Researcher: The target is the C-terminal domain-containing capsular polysaccharide assembling protein CapF from Bacteroidota, possibly just one domain of it: MKITPLDSFSRDDRGYISEYTHERTGQHLIVFSKAGAVRGGHYHKGLSPSKDPEITILLSGTCTFTWRLAGELDSQSAQVVAPARVEVPPGVWHALYADTDTSFIEMNSLDEHVADTFYEE

The starting binder is a nanobody: QVQLQESGGGLVEAGGSLRLSCLGSGLTSDIIYVGWFRQAPGKEREFVASIIIKTGITNYADSVKGRFTISRDNAKNTVYLQMSSLKPEDTAVYYCAGLTIRYRPVWGQGTQVTVSS

The predicted pose of the binder on its target:
Amino acid sequence: MKITPLDSFSRDDRGYISEYTHERTGQHLIVFSKAGAVRGGHYHKGLSPSKDPEITILLSGTCTFTWRLAGELDSQSAQVVAPARVEVPPGVWHALYADTDTSFIEMNSLDEHVADTFYEE
Amino acid sequence: QVQLQESGGGLVEAGGSLRLSCLGSGLTSDIIYVGWFRQAPGKEREFVASIIIKTGITNYADSVKGRFTISRDNAKNTVYLQMSSLKPEDTAVYYCAGLTIRYRPVWGQGTQVTVSS
Repeated sequence: MKITPLDSFSRDDRGYISEYTHERTGQHLIVFSKAGAVRGGHYHKGLSPSKDPEITILLSGTCTFTWRLAGELDSQSAQVVAPARVEVPPGVWHALYADTDTSFIEMNSLDEHVADTFYEE
Repeated sequence: QVQLQESGGGLVEAGGSLRLSCLGSGLTSDIIYVGWFRQAPGKEREFVASIIIKTGITNYADSVKGRFTISRDNAKNTVYLQMSSLKPEDTAVYYCAGLTIRYRPVWGQGTQVTVSS
């Protein structure tokens, strides 16, 4: 589990500009979450290359990210402030709680998500 | 809860055709996506075809383009995979998977397709 803030290199009265590394081609998901929404509550097994690791670019807002090894009870949490890059390795259960309205890109297709998303009992 | 059930599998000669069905039951109005996946013995499960229920937008694996067609009948809560020009390498267990509005996959139990040469 790796959280990397994306430094802005330009900031003025209009806002800021930041970069992220383009690593994957094909379809990516664009996700908007209203404040109070919960995403995830699942883990991946690395069956899709785009889930080893899952890469999320938080574009706007603030979320609380909770994670643990799948099958374990003890979790960790961190607040993630946009813009940020989040990497989730296989076998890591994770959930995103939107503290504000948030937008993110997830670097995988729907087909890849369906193929490699698992829930605990 | 949503449940999915595949049917239509069987034995067919190379060059033949089969139609698989994926029947949904339960809270099927919450399904936004249906995909077909297959797994041959000793291989990883692979994507075959998908359809977005609301828009009808489809996607296909390169290995099946031009031979397979996914379609939907929303009145019957059923998604079909029409398979044509079947090859021995299409032999696999075929699974349908749905994605709910809560973004959660639901899997069927699978149906065997065997293509003899």

How does it sit?

Modeller: The structures and all effects on binding are computed predictions, not measurements. Numbering runs sequentially along each chain, with no antibody scheme.

The nanobody gathers around a target helix bearing Leu110, Asp111, His113, Val114 and Ala115. Binder Tyr33, Ser50 and Asn59 hydrogen-bond to Asp111, and framework Phe47 lies against it. Binder Tyr33, Phe37, Leu99, Pro105 and Trp107 surround Val114. CDR3 also reaches target Leu29 on a strand, and Thr117 and Tyr119 in a loop.

Researcher: What does p.Tyr33Gly do in CDR1?

Modeller: It is predicted to weaken binding. The tyrosine rests against target Leu110, Asp111 and Val114 as well as making its hydrogen bond. Glycine has no side chain for either job, and the variant cannot be placed reliably.

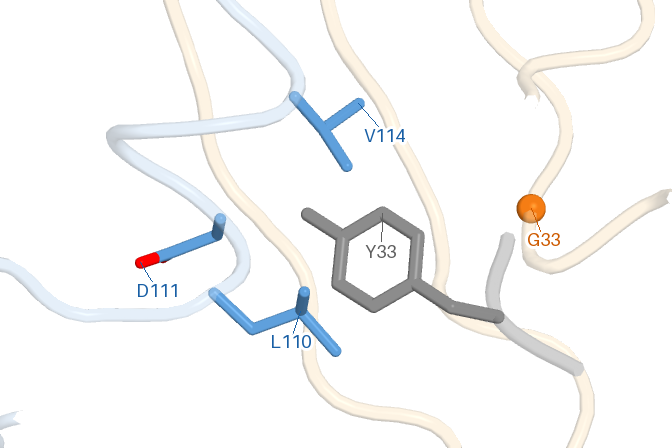
Binder p.Tyr33Gly beside target Leu110, Asp111 and Val114, with the old side chain gray, the new residue orange and the target blue. Throughout, dashed lines are the polar contacts of just the one model drawn; the text goes by what most predictions agree on, which may be fewer bonds.

Researcher: And p.Leu99Gly in CDR3?

Modeller: That is inferior by the score, and its placement is uncertain. Leucine gives target Val114 a nonpolar neighbour, so glycine probably leaves a gap and may loosen the loop.

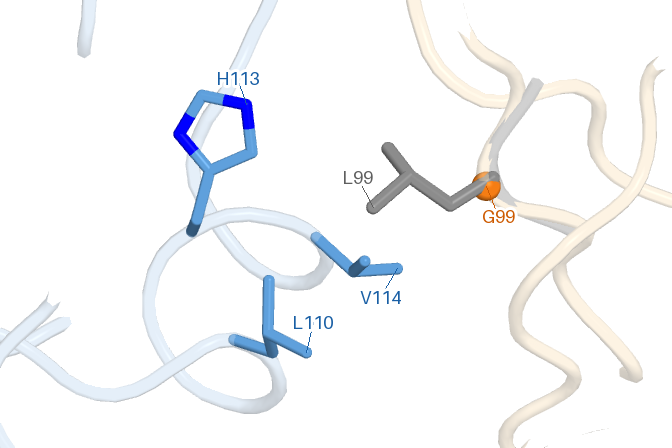
The p.Leu99Gly variant laid onto the parent's pose, near target Leu110, His113 and Val114.

Researcher: What about p.Tyr103Gln, also in CDR3?

Modeller: It is predicted to be tolerated, with about no change. Tyrosine contacts target Leu29, Leu110 and His113, with backbone hydrogen bonds to His113 and Tyr119. Glutamine only grazes Arg39, His113 and Tyr119. However, binder Asn59 gains a hydrogen bond to target Gln27, and binder Leu99 reaches Leu110, which may compensate. The starting design remains the parent.

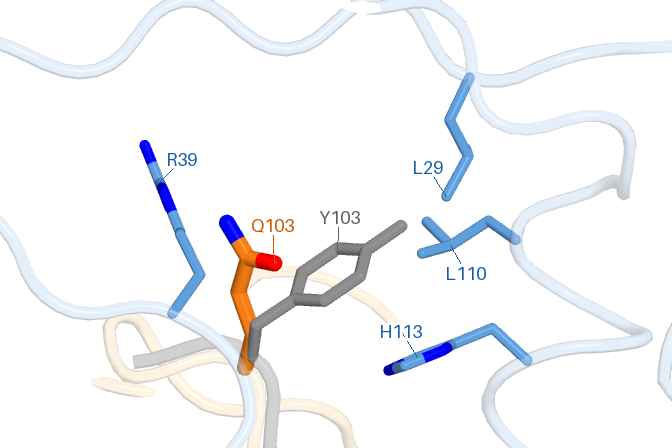
Binder p.Tyr103Gln with target Leu29, Arg39, Leu110 and His113.

Researcher: How does p.Tyr33Arg fare?

Modeller: The mutation is predicted to be damaging, and no dependable binding position emerges. Arginine could in principle pair with target Asp111, but its flexible, charged chain probably replaces the ring poorly against Leu110 and Val114.

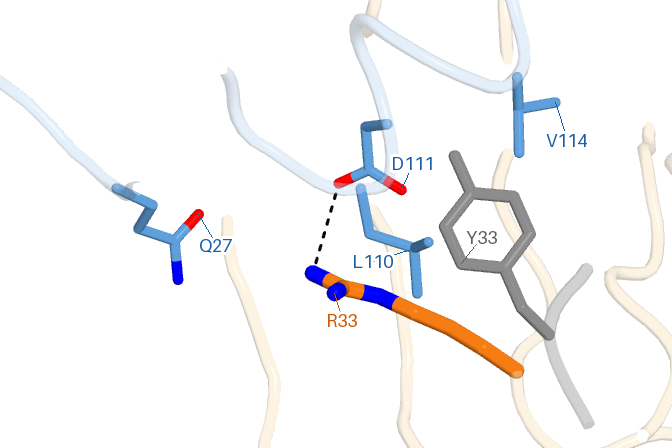
Binder p.Tyr33Arg with target Gln27, Leu110, Asp111 and Val114.

Researcher: And p.Tyr33Lys?

Modeller: Lysine is also predicted to weaken binding, with the pose again unresolved. A positive charge near target Asp111 seems no substitute for tyrosine's shape and hydrogen bond.

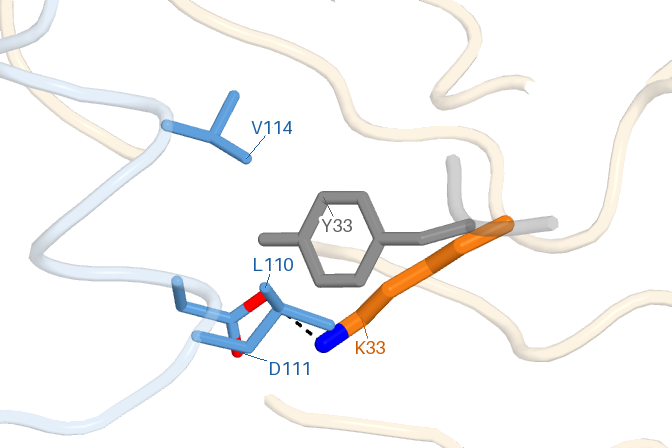
Binder p.Tyr33Lys with target Leu110, Asp111 and Val114.

Researcher: What does p.Tyr33Val give?

Modeller: A design inferior by the score, with no trustworthy placement. Valine is nonpolar like target Leu110 and Val114, but it is short, and its side chain cannot hydrogen-bond to Asp111.

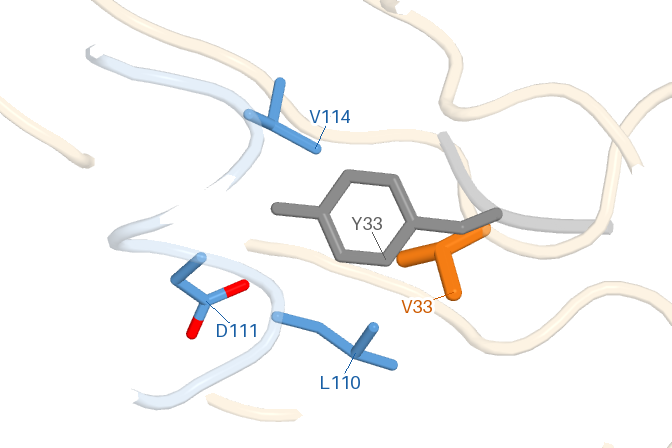
The p.Tyr33Val variant laid onto the parent's pose, near target Leu110, Asp111 and Val114.

Researcher: How about p.Pro105Phe in CDR3?

Modeller: That step is predicted to be damaging. Proline nestles against target Val114, Thr117 and Tyr119, whereas the variant has no settled pose. The aromatic ring may be too bulky for that space.

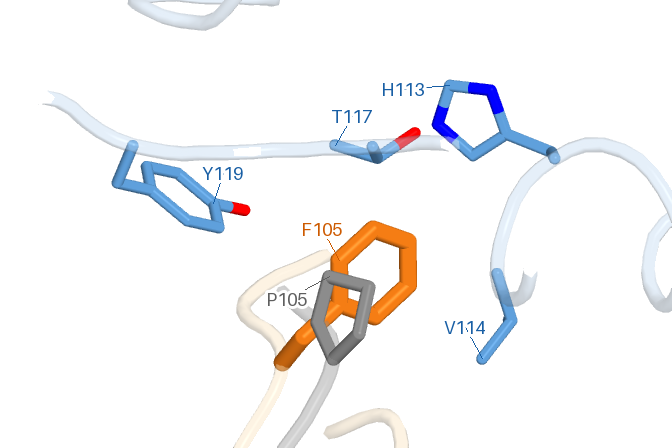
Binder p.Pro105Phe with target His113, Val114, Thr117 and Tyr119.

Researcher: What happens with p.Ile52Val and p.Ile57Ser together in CDR2?

Modeller: The pair is predicted to strengthen binding and becomes the parent. Residue 52 only brushes target Leu110 before and after, and residue 57 has no persistent target contact in either form. These contacts don't explain the gain, and neither mutation can be credited alone.

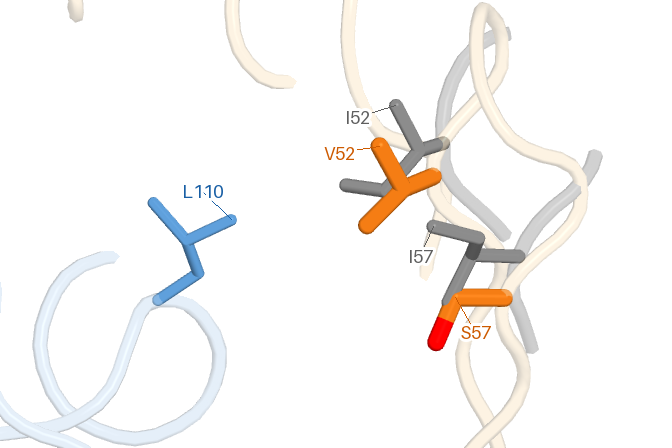
Binder p.Ile52Val and p.Ile57Ser, with target Leu110.

Researcher: And p.Tyr103Gly with p.Arg104Lys?

Modeller: Together they are predicted to weaken binding, and the pose becomes unreliable. In this parent, binder Tyr103 makes a backbone hydrogen bond to target His113, while Arg104 leans on target Tyr119. Glycine may loosen that backbone, and lysine lacks arginine's flat guanidinium group; either could matter.

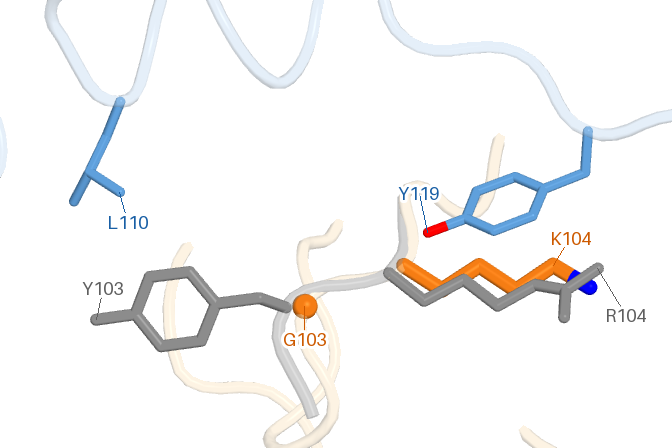
Binder p.Tyr103Gly and p.Arg104Lys with target Leu110 and Tyr119.

Researcher: What about p.Tyr103Ser with p.Pro105Met?

Modeller: That combination is far inferior by the score and cannot be positioned with confidence. It changes both the residue bonded to target His113 and the one against Val114 and Thr117. Losing two rings may leave CDR3 too flexible, though their effects can't be separated.

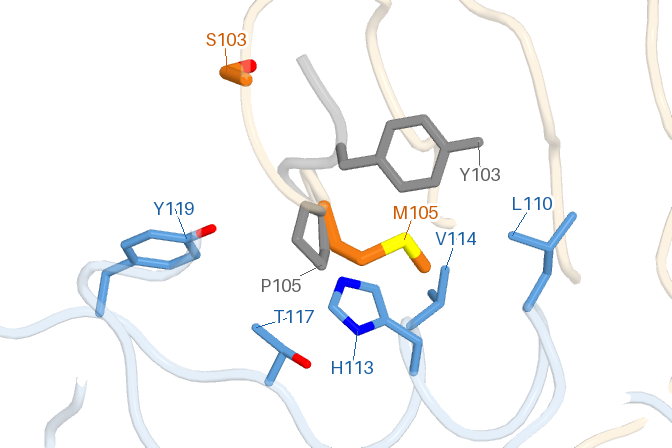
The p.Tyr103Ser and p.Pro105Met variant laid onto the parent's pose, near target Leu110, His113, Val114, Thr117 and Tyr119.

Researcher: What does p.Arg104Tyr do alone?

Modeller: It is predicted to weaken binding greatly in this parent. Arginine lies against target Tyr119, and although another aromatic ring could in principle do likewise, no convincing pose appears. The contacts don't reveal why.

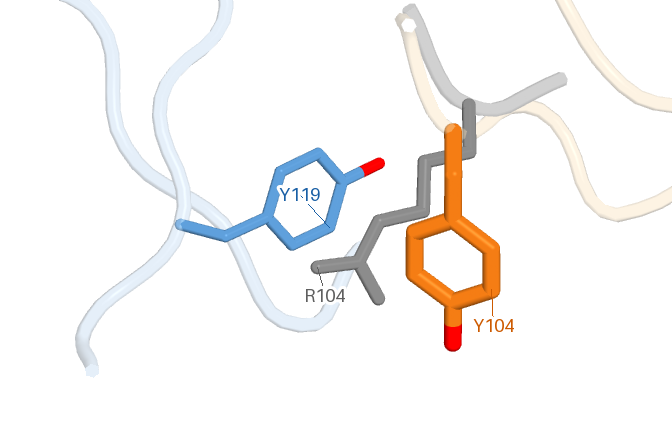
Binder p.Arg104Tyr with target Tyr119.

Researcher: How does p.Pro105Ile fare?

Modeller: It is predicted to be highly advantageous and is carried forward. Isoleucine keeps the contacts with target Val114 and Thr117 and adds a backbone hydrogen bond to Tyr119. Unlike proline, it has a backbone NH to donate. So does phenylalanine, so the compact, branched side chain probably matters too.

Elsewhere, binder Glu44 now meets target Leu47, while binder Leu99 loses its contact with Val114 and Tyr103 its backbone bond to His113.

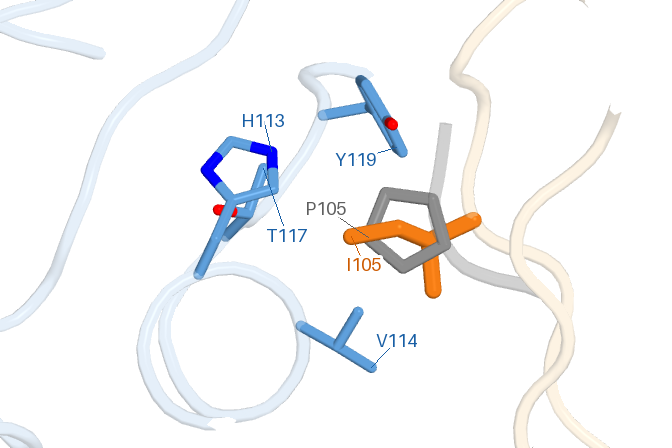
Binder p.Pro105Ile with target His113, Val114, Thr117 and Tyr119.

Researcher: And p.Ile105Lys from there?

Modeller: Predicted binding weakens sharply, and the placement is doubtful. Lysine could offer the same backbone bond to target Tyr119, but a long, charged side chain probably fits badly against Val114 and Thr117.

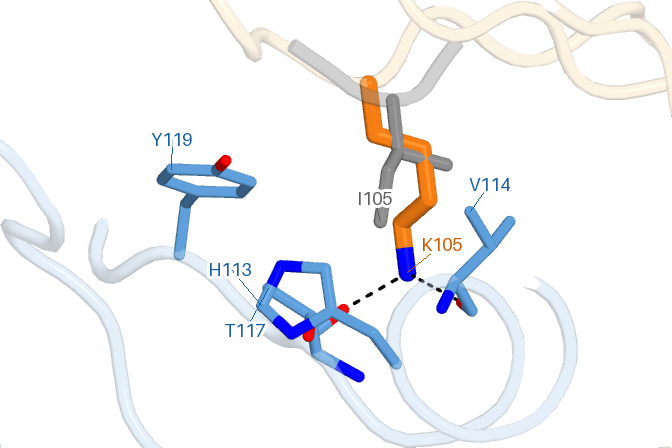
Binder p.Ile105Lys with target His113, Val114, Thr117 and Tyr119.

Researcher: What about p.Tyr33Phe?

Modeller: It is predicted to be severely damaging, leaving no reliable pose. The ring that meets target Leu110 and Val114 remains and only the hydroxyl goes. This suggests that the hydrogen bond to Asp111 is central, and the other substitutions here suggest it needs tyrosine's geometry.

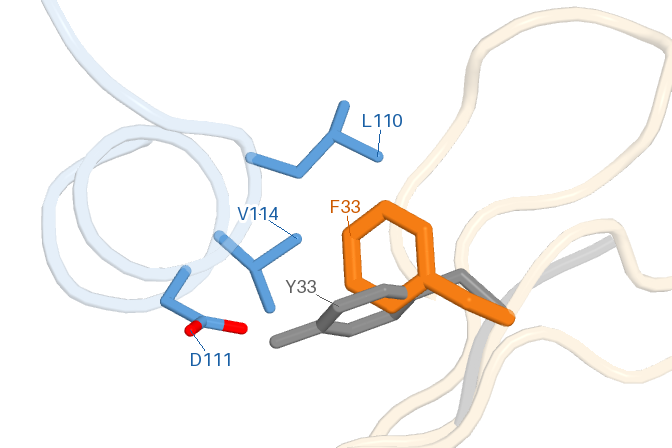
The p.Tyr33Phe variant laid onto the parent's pose, near target Leu110, Asp111 and Val114.

Researcher: What comes of p.Asn59Ile in CDR2 with p.Arg104Tyr?

Modeller: The pair is far inferior by the score. Asparagine's hydrogen bond to target Asp111 disappears, and isoleucine only skims Gln27 and Asp111. Binder Tyr104 keeps the contact with target Tyr119. Binder Ile105 gains contact with His113, while Glu44 loses target Leu47. Depriving the aspartate of a partner is a plausible cause, but this step doesn't isolate it.

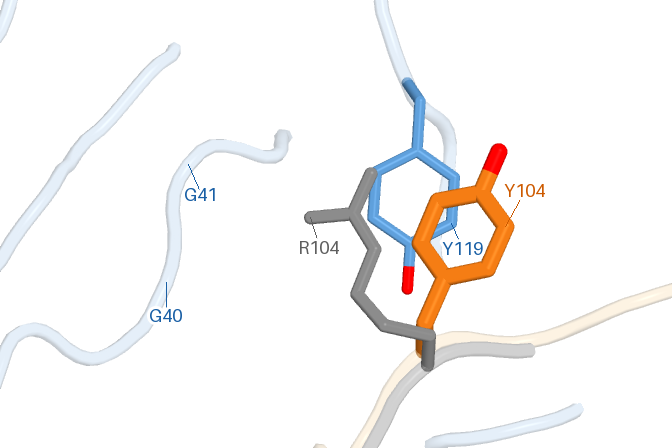
The p.Arg104Tyr mutation of this pair, with target Gly40, Gly41 and Tyr119.

Researcher: And p.Arg104Gly with p.Ile105Leu?

Modeller: These are predicted to weaken binding substantially, with no clear pose. Glycine removes the side chain lying on target Tyr119, and leucine moves the branch point beside Val114 and Thr117. Either might unsettle the backbone bond to Tyr119, so leucine alone can't be judged.

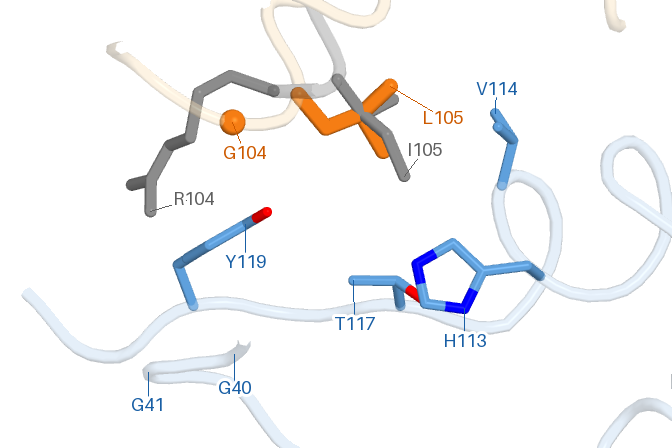
Binder p.Arg104Gly and p.Ile105Leu with target Gly40, Gly41, His113, Val114, Thr117 and Tyr119.

Researcher: What does p.Tyr103Phe do?

Modeller: It is superior by the score and becomes the parent. Tyrosine here contacts target Leu110 and His113; phenylalanine keeps both and adds Leu29. Without the hydroxyl, the ring probably settles more easily against the leucines.

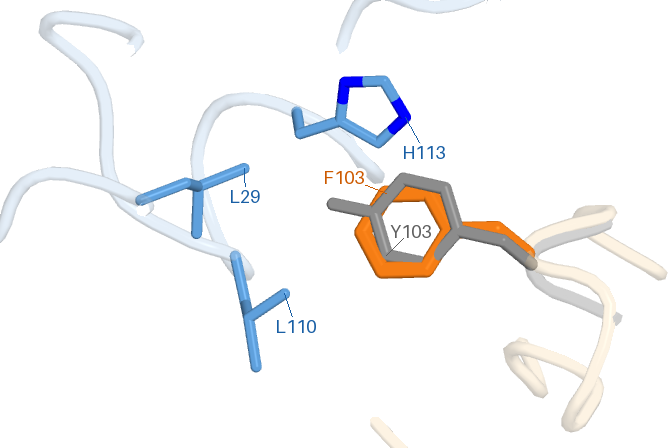
Binder p.Tyr103Phe with target Leu29, Leu110 and His113.

Researcher: And p.Phe103Thr?

Modeller: That is predicted to be damaging. Threonine gives up target Leu29, Leu110 and His113 and has only a glancing contact with Tyr119. It seems too short to span the patch, and none of the compensating contacts seen with glutamine appear.

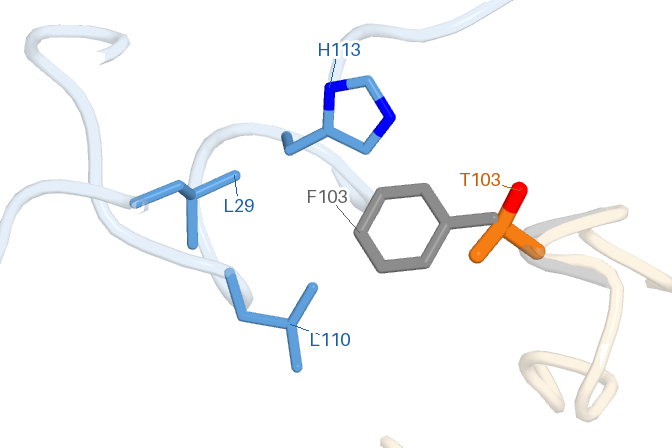
Binder p.Phe103Thr with target Leu29, Leu110 and His113.

Researcher: How does p.Arg104Tyr fare in this parent?

Modeller: It is predicted to be tolerated, scoring about the same, so the parent keeps arginine. Both side chains lie against target Tyr119. The same mutation was predicted to be very damaging alongside Tyr103 and Pro105, so its effect appears to depend on its neighbours.

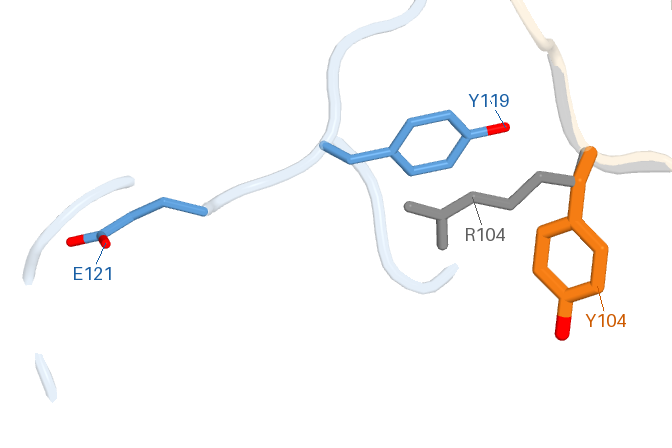
Binder p.Arg104Tyr with target Tyr119 and Glu121.

Researcher: Which design is best overall?

Modeller: The one carrying p.Ile52Val, p.Ile57Ser, p.Tyr103Phe and p.Pro105Ile. It is far superior to the start by the score, with a confidently predicted interface.

Its sequence is: QVQLQESGGGLVEAGGSLRLSCLGSGLTSDIIYVGWFRQAPGKEREFVASIVIKTGSTNYADSVKGRFTISRDNAKNTVYLQMSSLKPEDTAVYYCAGLTIRFRIVWGQGTQVTVSS

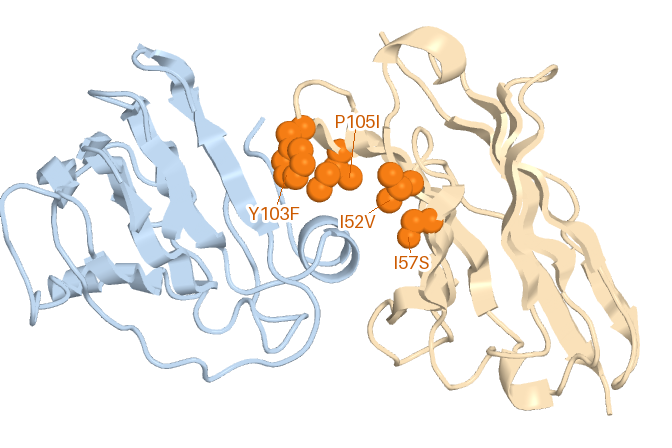
The whole final complex, with the target pale blue, the binder pale orange and the side chains that differ from the start as orange spheres.

Researcher: What does this target want from a binder?

Modeller: The predictions favor hydrogen-bond donors around target Asp111 and well-fitted nonpolar groups on the rest of the helix. Binder Tyr33 supplies both, supported at Asp111 by Ser50, Asn59 and Phe47, and at Val114 and Ala115 by Phe37.

In CDR3, they favor phenylalanine at 103 across target Leu29, Leu110 and His113, and isoleucine at 105 against Val114, Thr117 and Tyr119, with its backbone bonded to Tyr119. Position 104 needs a side chain that can lie against Tyr119: arginine, or tyrosine once Phe103 and Ile105 are present. Binder Val52 and Ser57 are favored as a pair, for unclear reasons.

They argue against replacing Tyr33, even with phenylalanine, and against glycine at 99, a small polar residue at 103, or an aromatic ring or lysine at 105.